User: The target is acyl-CoA thioesterase YbgC from a BD1-7 clade bacterium.

Target sequence: MVSTPNKTQPLAEFFWRVRAYIEDTDAGGIVYHGNYLNYMERARTESLRALGFDKTYVTGAEILLVVHSLAIDYKQPAVLDDELLVEAHVMGLKRTSITFRQNILRGTELLTEATVKIACINKNTMRPVAMPDELSAALRRWIDVGELAGVAM

Starting antibody Fv, numbered sequentially along each chain: VH: EVQLVESGGGLVQPGGSLRLSCAASGFEFKFSRMHWVRQAPGKGLEWVASINIKYDVTSYADSVKGRFTISADTSKNTAYLQMNSLRAEDTAVYYCARDSGFYDDGIIYYHALGYWGQGTLVTVSS VL: DIQMTQSPSSLSASVGDRVTITCRASQSISDYLAWYQQKPGKAPKLLIYSASKLQSGVPSRFSGSRSGTDFTLTISSLQPEDFATYYCQQSLSSLLRTFGQGTKVEIK

This is the structural model for those sequences.
């Protein structure tokens, strides 16, 4: 934990592009509100993959990364065939959790705003546990220098 | 030490074009979000454009959309504002600014313009 | 679009006065609000980020607070160097920014 506030640093940001397909929509081609959560989950998953941590790693480390809490505000609907930009920006990092800021944009238009807290839990006990050292170090590096290993968009 | 230096301002006729530059140093330019903010004489601040450099994600105020283009050249650590079809109401001092994360107690506070250049004057007049 | 309505447009105050400036957002922006000070002929200077966090090097007489969509900048005891124009700015999304119209603080 940094004890000297007010230092500025590179942004720990990640963007993921998603197209809204007919399977994502209700009658009239409007994206179901629940599918925005799926888009956000994909963006978080791909951000961790870019850090080197896919589902194989999570399984082997005997942890689960689960949504602890979510606050979402729907501003405007996405519609069939929209190309969406889904943000996954690290807002906070604690020993057992990661907080993401996850806006969804169409072009420059803000459609959805969200904050998502992800908890690290032991998959056998279902209790909070510290993130593995390797994952914690990678997230810290992302926060400190803005780098995601080898990611191309 | 973070430094931002604008250049390229001047006098231009309506309908003309001008390119502003913002030379940046002292931070990881390629992982930054840069903004242009303008201020007409005697008026308040108006945000103009933003770019997330790594992802080349841009945004524009409605007043300039279609006429202005923000870009960045990571090999020169320089952001640009290409201004086309200039109008009298585009007359302003143009600042470049850097958006940063502010780390405090395990939390990153995003989206404040912590660093500003000194500005460059653009005058659009016959 | 998110609109930022700042009040008052101007005020006159004496050294030592408590000064309060208000900014209202047209919708929820959480704590994504910053305050800037600008003196004539100079670039803006960041005072407060995230509604209430004081930027490094800014005197502790400056403070910020939030109540819902209402944001307040307070100068507890105005100093001669505080005569300036103050702007609020929302940053809810990663790229879009909106400034309030500004509040000019003048010497009485």
């Amino acid at each position: 934990m940094v004890s000297t506030p007010n230092k500025t640093q590179p942004l720990a940001e990640f963007f993921w592009r998603v197209r809204a397909y007919i399977e994502d929509t209700d009658a009239g081609g409007i994206v179901y509100h629940g599918n925005y959560l799926n888009y956000m989950e994909r963006a978080r998953t791909e951000s961790l993959r870019a850090l080197g941590f896919d589902k194989t790693y999570v399984t082997g480390a005997e942890i689960l990364l689960v949504v602890h809490s979510l606050a979402i505000d729907y501003k405007q609907p996405a519609v069939l065939d929209d190309e969406l930009l889904v943000e996954a920006h690290v807002m906070g990092l604690k020993r057992t959790s990661i907080t993401f800021r996850q806006n969804i944009l169409r072009g420059t238009e803000l459609l959805t705003e969200a904050t998502v807290k992800i908890a690290c839990i032991n998959k056998n006990t279902m209790r909070p546990v510290a993130m593995p050292d390797e994952l914690s170090a990678a997230l810290r590096r992302w926060i400190d220098v803005g780098e995601l290993a080898g990611v191309a968009m | 030490e973070v430094q931002l230096v604008e250049s390229g301002g001047g006098l231009v006729q309506p309908g003309g074009s001008l390119r502003l530059s913002c030379a940046a140093s002292g931070f990881e330019f390629k992982f930054s979000r840069m903004h242009w903010v303008r201020q007409a004489p005697g008026k308040g601040l108006e945000w103009v454009a933003s770019i997330n450099i790594k992802y080349d994600v841009t945004s524009y105020a409605d007043s300039v959309k279609g006429r202005f283009t923000i870009s960045a050249d990571t090999s020169k650590n320089t952001a640009y504002l290409q201004m086309n079809s200039l109008r009298a109401e585009d007359t302003a001092v143009y600042y470049c600014a850097r958006d940063s994360g502010f780390y405090d107690d395990g939390i990153i506070y995003y989206h404040a313009l912590g660093y500003w250049g000194q500005g460059t004057l653009v005058t659009v007049s016959s | 679009d998110i609109q930022m309505t700042q009040s008052p447009s101007s005020l006159s105050a004496s050294v030592g006065d408590r000064v309060t400036i208000t900014c209202r957002a047209s919708q929820s922006i959480s704590d994504y609000l910053a305050w800037y000070q600008q003196k004539p002929g100079k670039a803006p200077k960041l005072l407060i980020y995230s509604a209430s966090k004081l930027q490094s090097g800014v005197p502790s007489r400056f403070s910020g607070s939030r109540s819902g969509t209402d944001f307040t900048l307070t100068i507890s005891s105005l100093q001669p160097e505080d005569f300036a124009t103050y702007y609020c700015q929302q940053s809810l999304s990663s790229l879009l920014r909106t400034f309030g119209q500004g509040t000019k603080v003048e010497i009485k």

All structures and outcomes here are a model's predictions, unverified by experiment.

What does asparagine in place of light-chain Ser30 do?

Model: Computed binding goes up sharply, and the mutation is kept. The starting antibody has no reliable placement on the target; now it docks, with Asn30 in CDR-L1 hydrogen-bonding to target Glu113. The longer amide may reach a carboxylate that serine cannot.

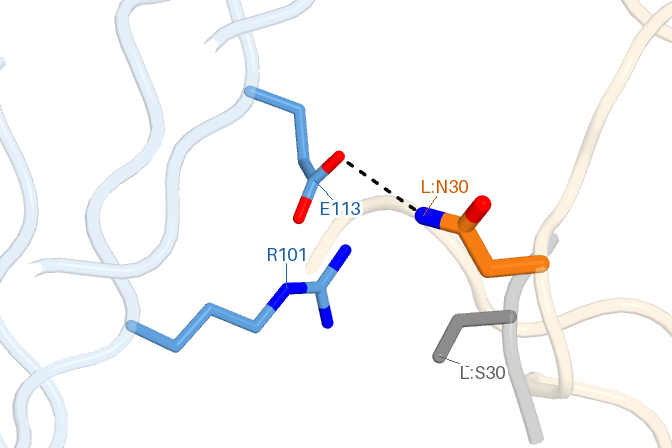
Asparagine (orange) replaces light-chain Ser30 (gray) near target Arg101 and Glu113 (blue). Throughout, dashed lines are the polar contacts of just the one model drawn; a bond that most other predictions lack is treated as absent in the text.

User: What about tyrosine and tryptophan in place of heavy-chain Lys54 and Tyr55, with serine in place of light-chain Leu96?

Model: This step badly underperforms the best design so far in silico. Tyr55 lay against target Phe14 and Phe15, and Leu96 against target Thr108. Disturbing those fits may explain why no dependable pose remains.

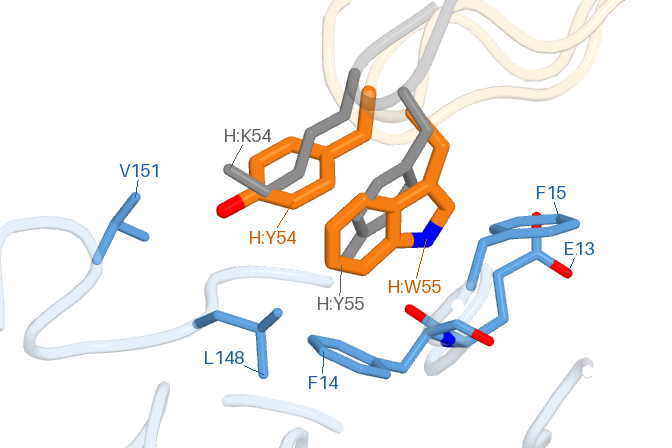
Tyrosine and tryptophan replace heavy-chain Lys54 and Tyr55, overlaid on the earlier pose near target Phe14, Phe15 and Leu148.

User: And tyrosine in place of heavy-chain Arg33, with leucine and asparagine in place of light-chain Ser56 and Leu96?

Model: The variant is far less likely to bind, by the model, and its placement is uncertain. It removes Arg33's salt bridge to target Glu13 and again makes Leu96 polar; either could matter. Ser56 had no stable contact.

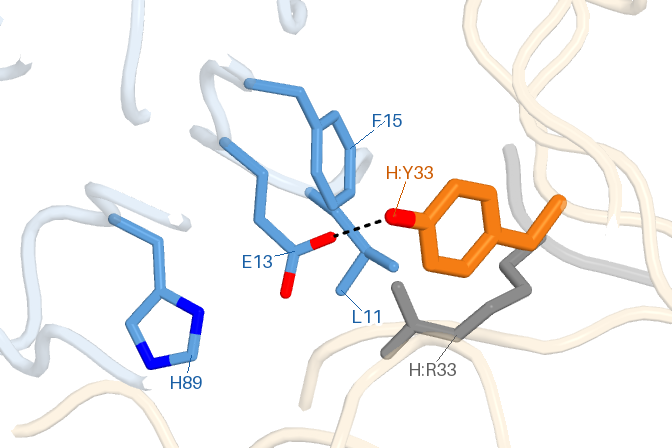
Tyrosine replaces heavy-chain Arg33 near target Leu11 and Glu13.

User: How does glutamine in place of heavy-chain Lys54 fare?

Model: Computed binding is essentially unchanged, so lysine stays. Both side chains merely graze target Leu148 from CDR-H2. Heavy-chain Tyr55 gains a hydrogen bond to target Glu13's backbone, without evident benefit.

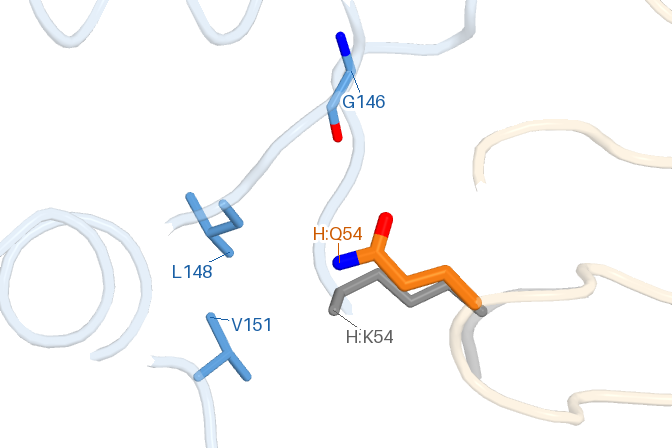
Glutamine replaces heavy-chain Lys54 near target Gly146 and Leu148.

User: Suppose serine goes in place of heavy-chain Gly106, with alanine, alanine and lysine in place of light-chain Ser94, Leu95 and Leu96?

Model: That is computed to be strongly unfavorable, leaving no clear pose. In CDR-L3, Ser94 hydrogen-bonded to target Glu87, while the leucines rested on target Leu105 and Thr108. Alanine lacks both the hydroxyl and the bulk, a plausible cause.

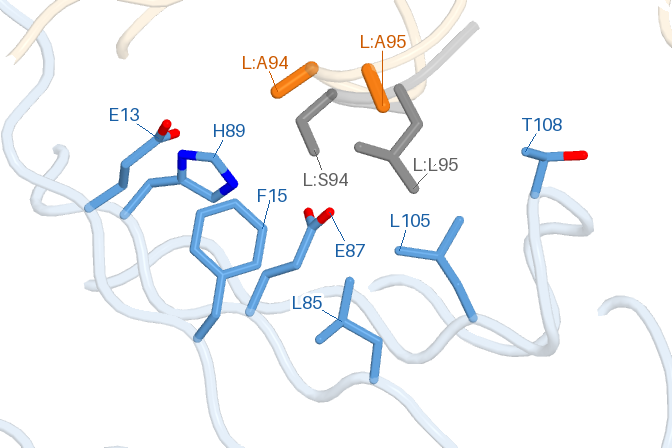
Alanines replace light-chain Ser94 and Leu95, overlaid on the earlier pose near target Glu87 and Leu105.

User: What of tyrosine, serine and lysine in place of heavy-chain Phe31, Asn52 and Gly101?

Model: Together they are predicted to boost binding, giving a new best design so far. Tyr31 in CDR-H1 keeps the packing against target Gly146 and Glu147, adding contact with target Pro10 and a backbone hydrogen bond to target Leu11. Ser52 preserves asparagine's contacts with target Glu13 and Phe15. In CDR-H3, where glycine's backbone bonded to target Gln9, Lys101 reaches the backbone of target Pro10 and Ile143; its long amine side chain suits exposed carbonyls. No single mutation can be credited.

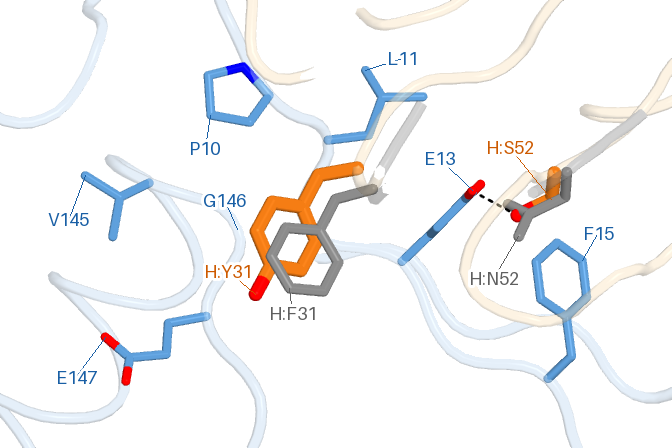
Tyrosine and serine replace heavy-chain Phe31 and Asn52 near target Pro10, Glu13 and Phe15.

User: And arginines in place of heavy-chain Tyr31 and Ser52, with proline in place of light-chain Ser94?

Model: Computed binding goes down steeply, and docking becomes unreliable. The Tyr31 ring is gone, as are the serine hydroxyls that bonded to target Glu13 and Glu87. Arginine may also be too large for position 52.

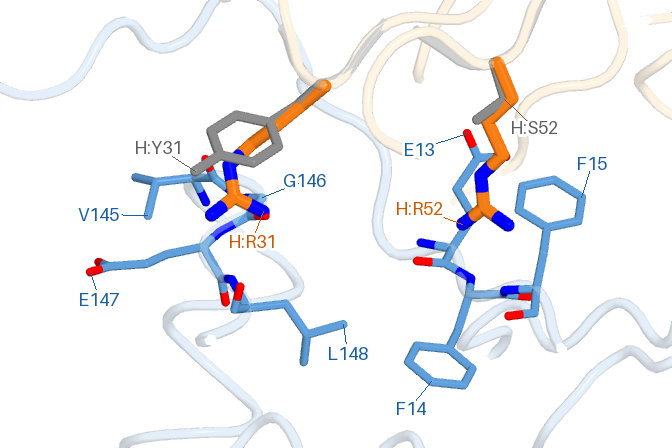
Arginines replace heavy-chain Tyr31 and Ser52, overlaid on the earlier pose near target Glu13 and Glu147.

User: What happens with glutamine, phenylalanine, arginine and threonine in place of heavy-chain Lys54, Tyr55, Tyr103 and Ile107?

Model: This step greatly outperforms the best design so far in silico, and all four carry forward. The pose shifts. In CDR-H3, Arg103 trades tyrosine's packing against target Ile143 for a salt bridge to target Asp144, and Thr107 meets target Lys94 where isoleucine met target Met91. Gln54 hydrogen-bonds to the backbone of target Pro10 and Ala12. Phe55 gives up a hydrogen bond but lies along target Leu11 through Phe15, while heavy-chain Tyr31 loses its backbone bond. Gln54 was neutral alone, so any benefit from it probably depends on its new surroundings.

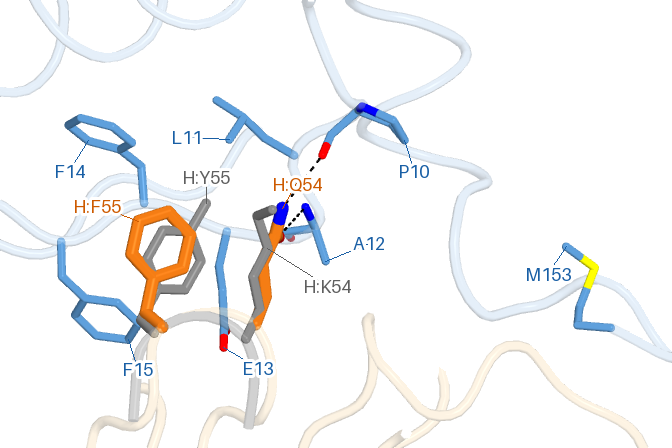
Glutamine and phenylalanine replace heavy-chain Lys54 and Tyr55 beside target Pro10 through Phe15.

User: How about arginine and valine in place of heavy-chain Tyr31 and Ser59, with isoleucine in place of light-chain Leu95?

Model: The set is predicted to diminish binding and is dropped. Arg31 bonds to target Pro10's backbone but loses tyrosine's contact with target Ala12, and Ile95 lacks leucine's packing against target Phe15. As the pose moves, heavy-chain Glu28 releases target Gly146, and target Glu147 swaps its salt bridge from heavy-chain Arg98 to Arg103.

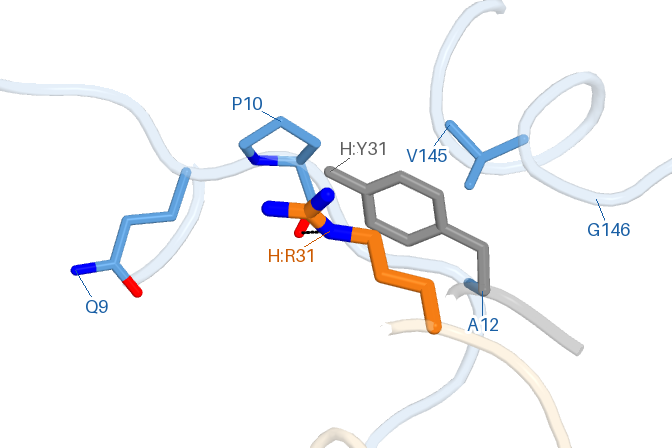
Arginine replaces heavy-chain Tyr31 near target Pro10, Ala12 and Val145.

User: And isoleucine in place of heavy-chain Tyr110?

Model: It underperforms in silico. This CDR-H3 tyrosine had no lasting target contact, whereas isoleucine touches target His89, so the contacts do not explain the decline.

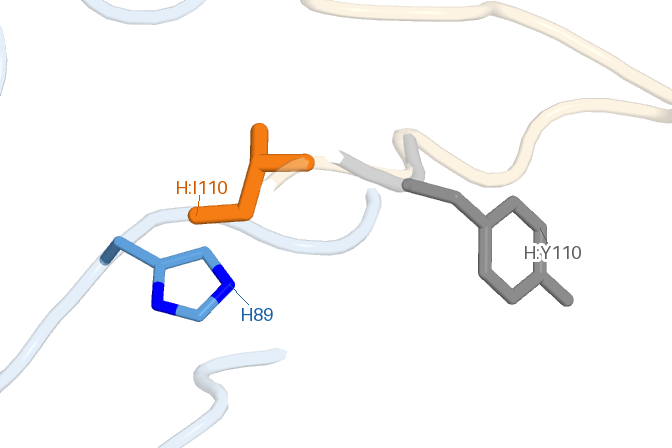
Isoleucine replaces heavy-chain Tyr110 near target His89, with the old binder overlaid on the new pose.

User: What about threonine, phenylalanine and glycine in place of heavy-chain Glu28, Tyr31 and Lys101?

Model: This design is much less likely to bind, by the model, which finds no convincing pose. Glu28 hydrogen-bonded to the backbone of target Gly146, and Lys101 to that of target Trp142 and Ile143. Phe31 and Gly101 allowed docking earlier, so the cause may be Thr28 or a greater reliance on these residues after the pose shift.

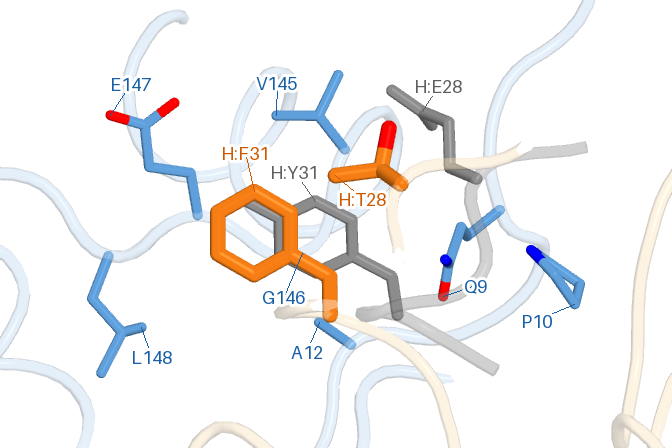
Threonine and phenylalanine replace heavy-chain Glu28 and Tyr31 near target Pro10 and Gly146.

User: Suppose threonine goes in place of heavy-chain Ser52, with glutamine, tyrosine and asparagine in place of light-chain Leu92, Ser93 and Leu96?

Model: The combination is computed to be highly unfavorable. In a shifted pose, Tyr93 gains hydrogen bonds to target Lys75 and Glu113. However, position 92 loses its backbone bonds to target Arg101 and Asn103 and its packing against target Leu110. Thr52 lacks the bond to target Glu13, and Asn96 no longer covers target Leu105. The losses apparently outweigh the gains.

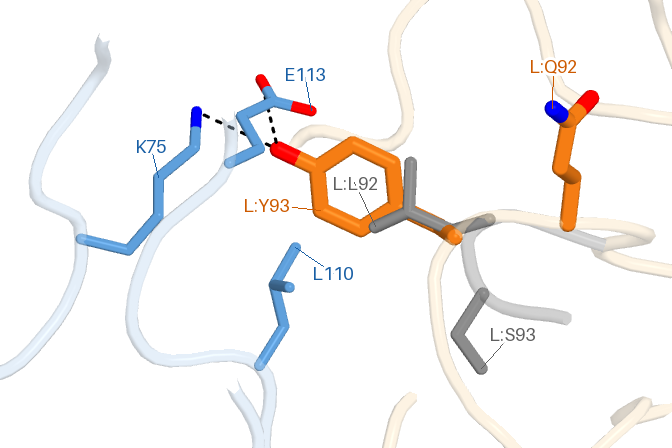
Glutamine and tyrosine replace light-chain Leu92 and Ser93 near target Lys75, Leu110 and Glu113, with the old binder overlaid on the new pose.

User: And leucine, lysine and asparagine in place of heavy-chain Phe55, Thr107 and Tyr109, with tyrosine in place of light-chain Ser94?

Model: Computed binding goes far down, with no trustworthy placement. The Phe55 and Tyr109 rings had covered target Phe15 and Ile143, respectively. Lys107 might also repel target Lys94, and Tyr94 might crowd target Glu87.

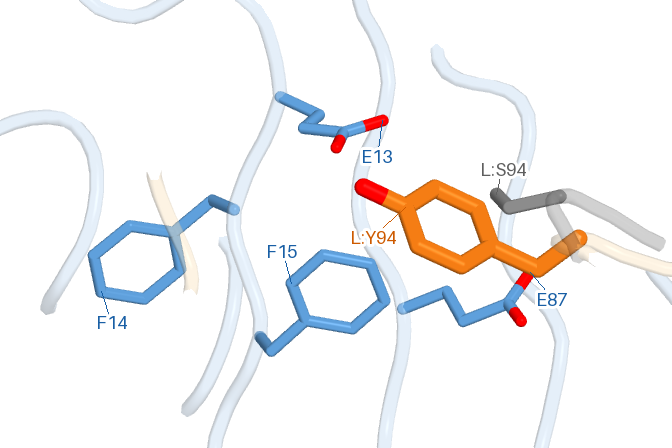
Tyrosine replaces light-chain Ser94, overlaid on the earlier pose near target Phe15 and Glu87.

User: What does threonine in place of heavy-chain Asp99 do?

Model: It performs about equally in silico, so aspartate stays. Neither residue steadily touches the target from this CDR-H3 position, though light-chain Leu92 loses contacts with target Asn103 and Glu113.

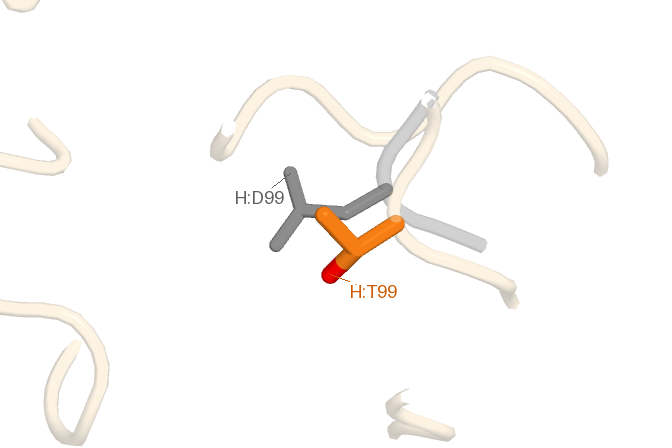
Threonine replaces heavy-chain Asp99, with no target residue close enough to show.

User: What of lysine and asparagine in place of heavy-chain Arg33 and Gln54, with valine and proline in place of light-chain Tyr32 and Ser94?

Model: They are predicted to diminish binding severely, and the pose becomes uncertain. The shorter Lys33 and Asn54 may fall short of target Glu13 and the nearby target backbone. Tyr32 had leaned on target Arg101, and proline lacks both the hydroxyl and the backbone NH that Ser94 offered target Glu87.

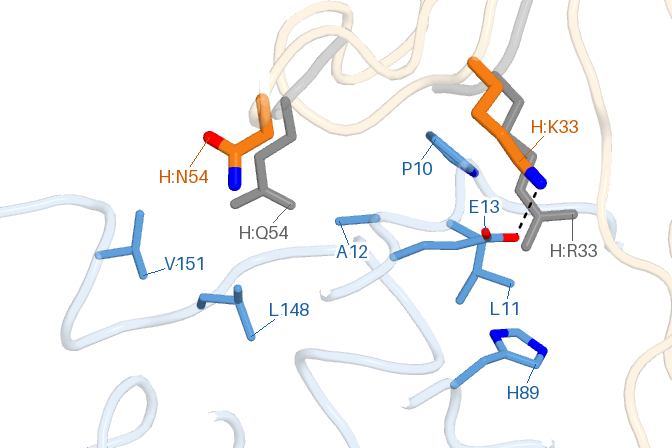
Lysine and asparagine replace heavy-chain Arg33 and Gln54 near target Pro10, Ala12 and Glu13.

User: Which design is best overall, and what does this target want?

Model: The design from the eighth step leads, far more likely to bind than the start, by the model. It carries light-chain Asn30 and heavy-chain Tyr31, Ser52, Gln54, Phe55, Lys101, Arg103 and Thr107.

Final sequence: VH: EVQLVESGGGLVQPGGSLRLSCAASGFEFKYSRMHWVRQAPGKGLEWVASISIQFDVTSYADSVKGRFTISADTSKNTAYLQMNSLRAEDTAVYYCARDSKFRDDGTIYYHALGYWGQGTLVTVSS VL: DIQMTQSPSSLSASVGDRVTITCRASQSINDYLAWYQQKPGKAPKLLIYSASKLQSGVPSRFSGSRSGTDFTLTISSLQPEDFATYYCQQSLSSLLRTFGQGTKVEIK

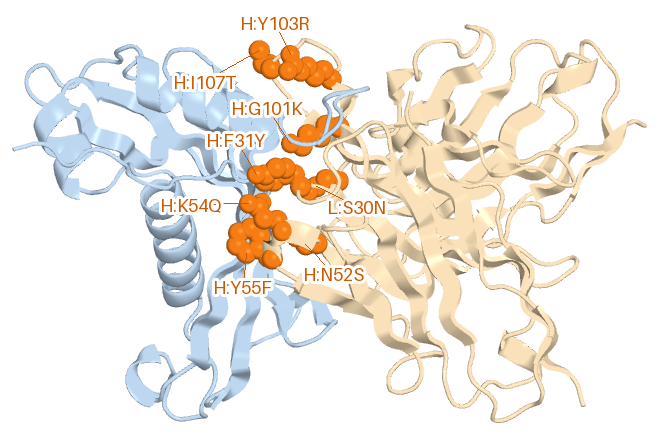
The final complex shows the target in pale blue, the binder in pale orange and the mutated side chains as orange spheres.

On the light chain, the predictions favor an amide at Asn30 facing target Glu113, the only gain traced to one mutation. They also favor a small hydrogen-bond donor at Ser94 for target Glu87, and leucines at 92, 95 and 96 over target Leu110, Phe15 and Leu105.

On the heavy chain, they favor arginines at 33, 98 and 103 opposite target Glu13, Glu147 and Asp144, and a compact polar residue at 52. Glu28, Gln54 and Lys101 supply polar reach to the target's backbone, while aromatic rings at 31, 55 and 109 cover target Pro10, Phe15 and Ile143.

They argue against isoleucine at heavy-chain 110 and, from combined mutations only, against replacing heavy-chain Tyr31 or Arg33, removing light-chain Ser94, or making the CDR-L3 leucines polar.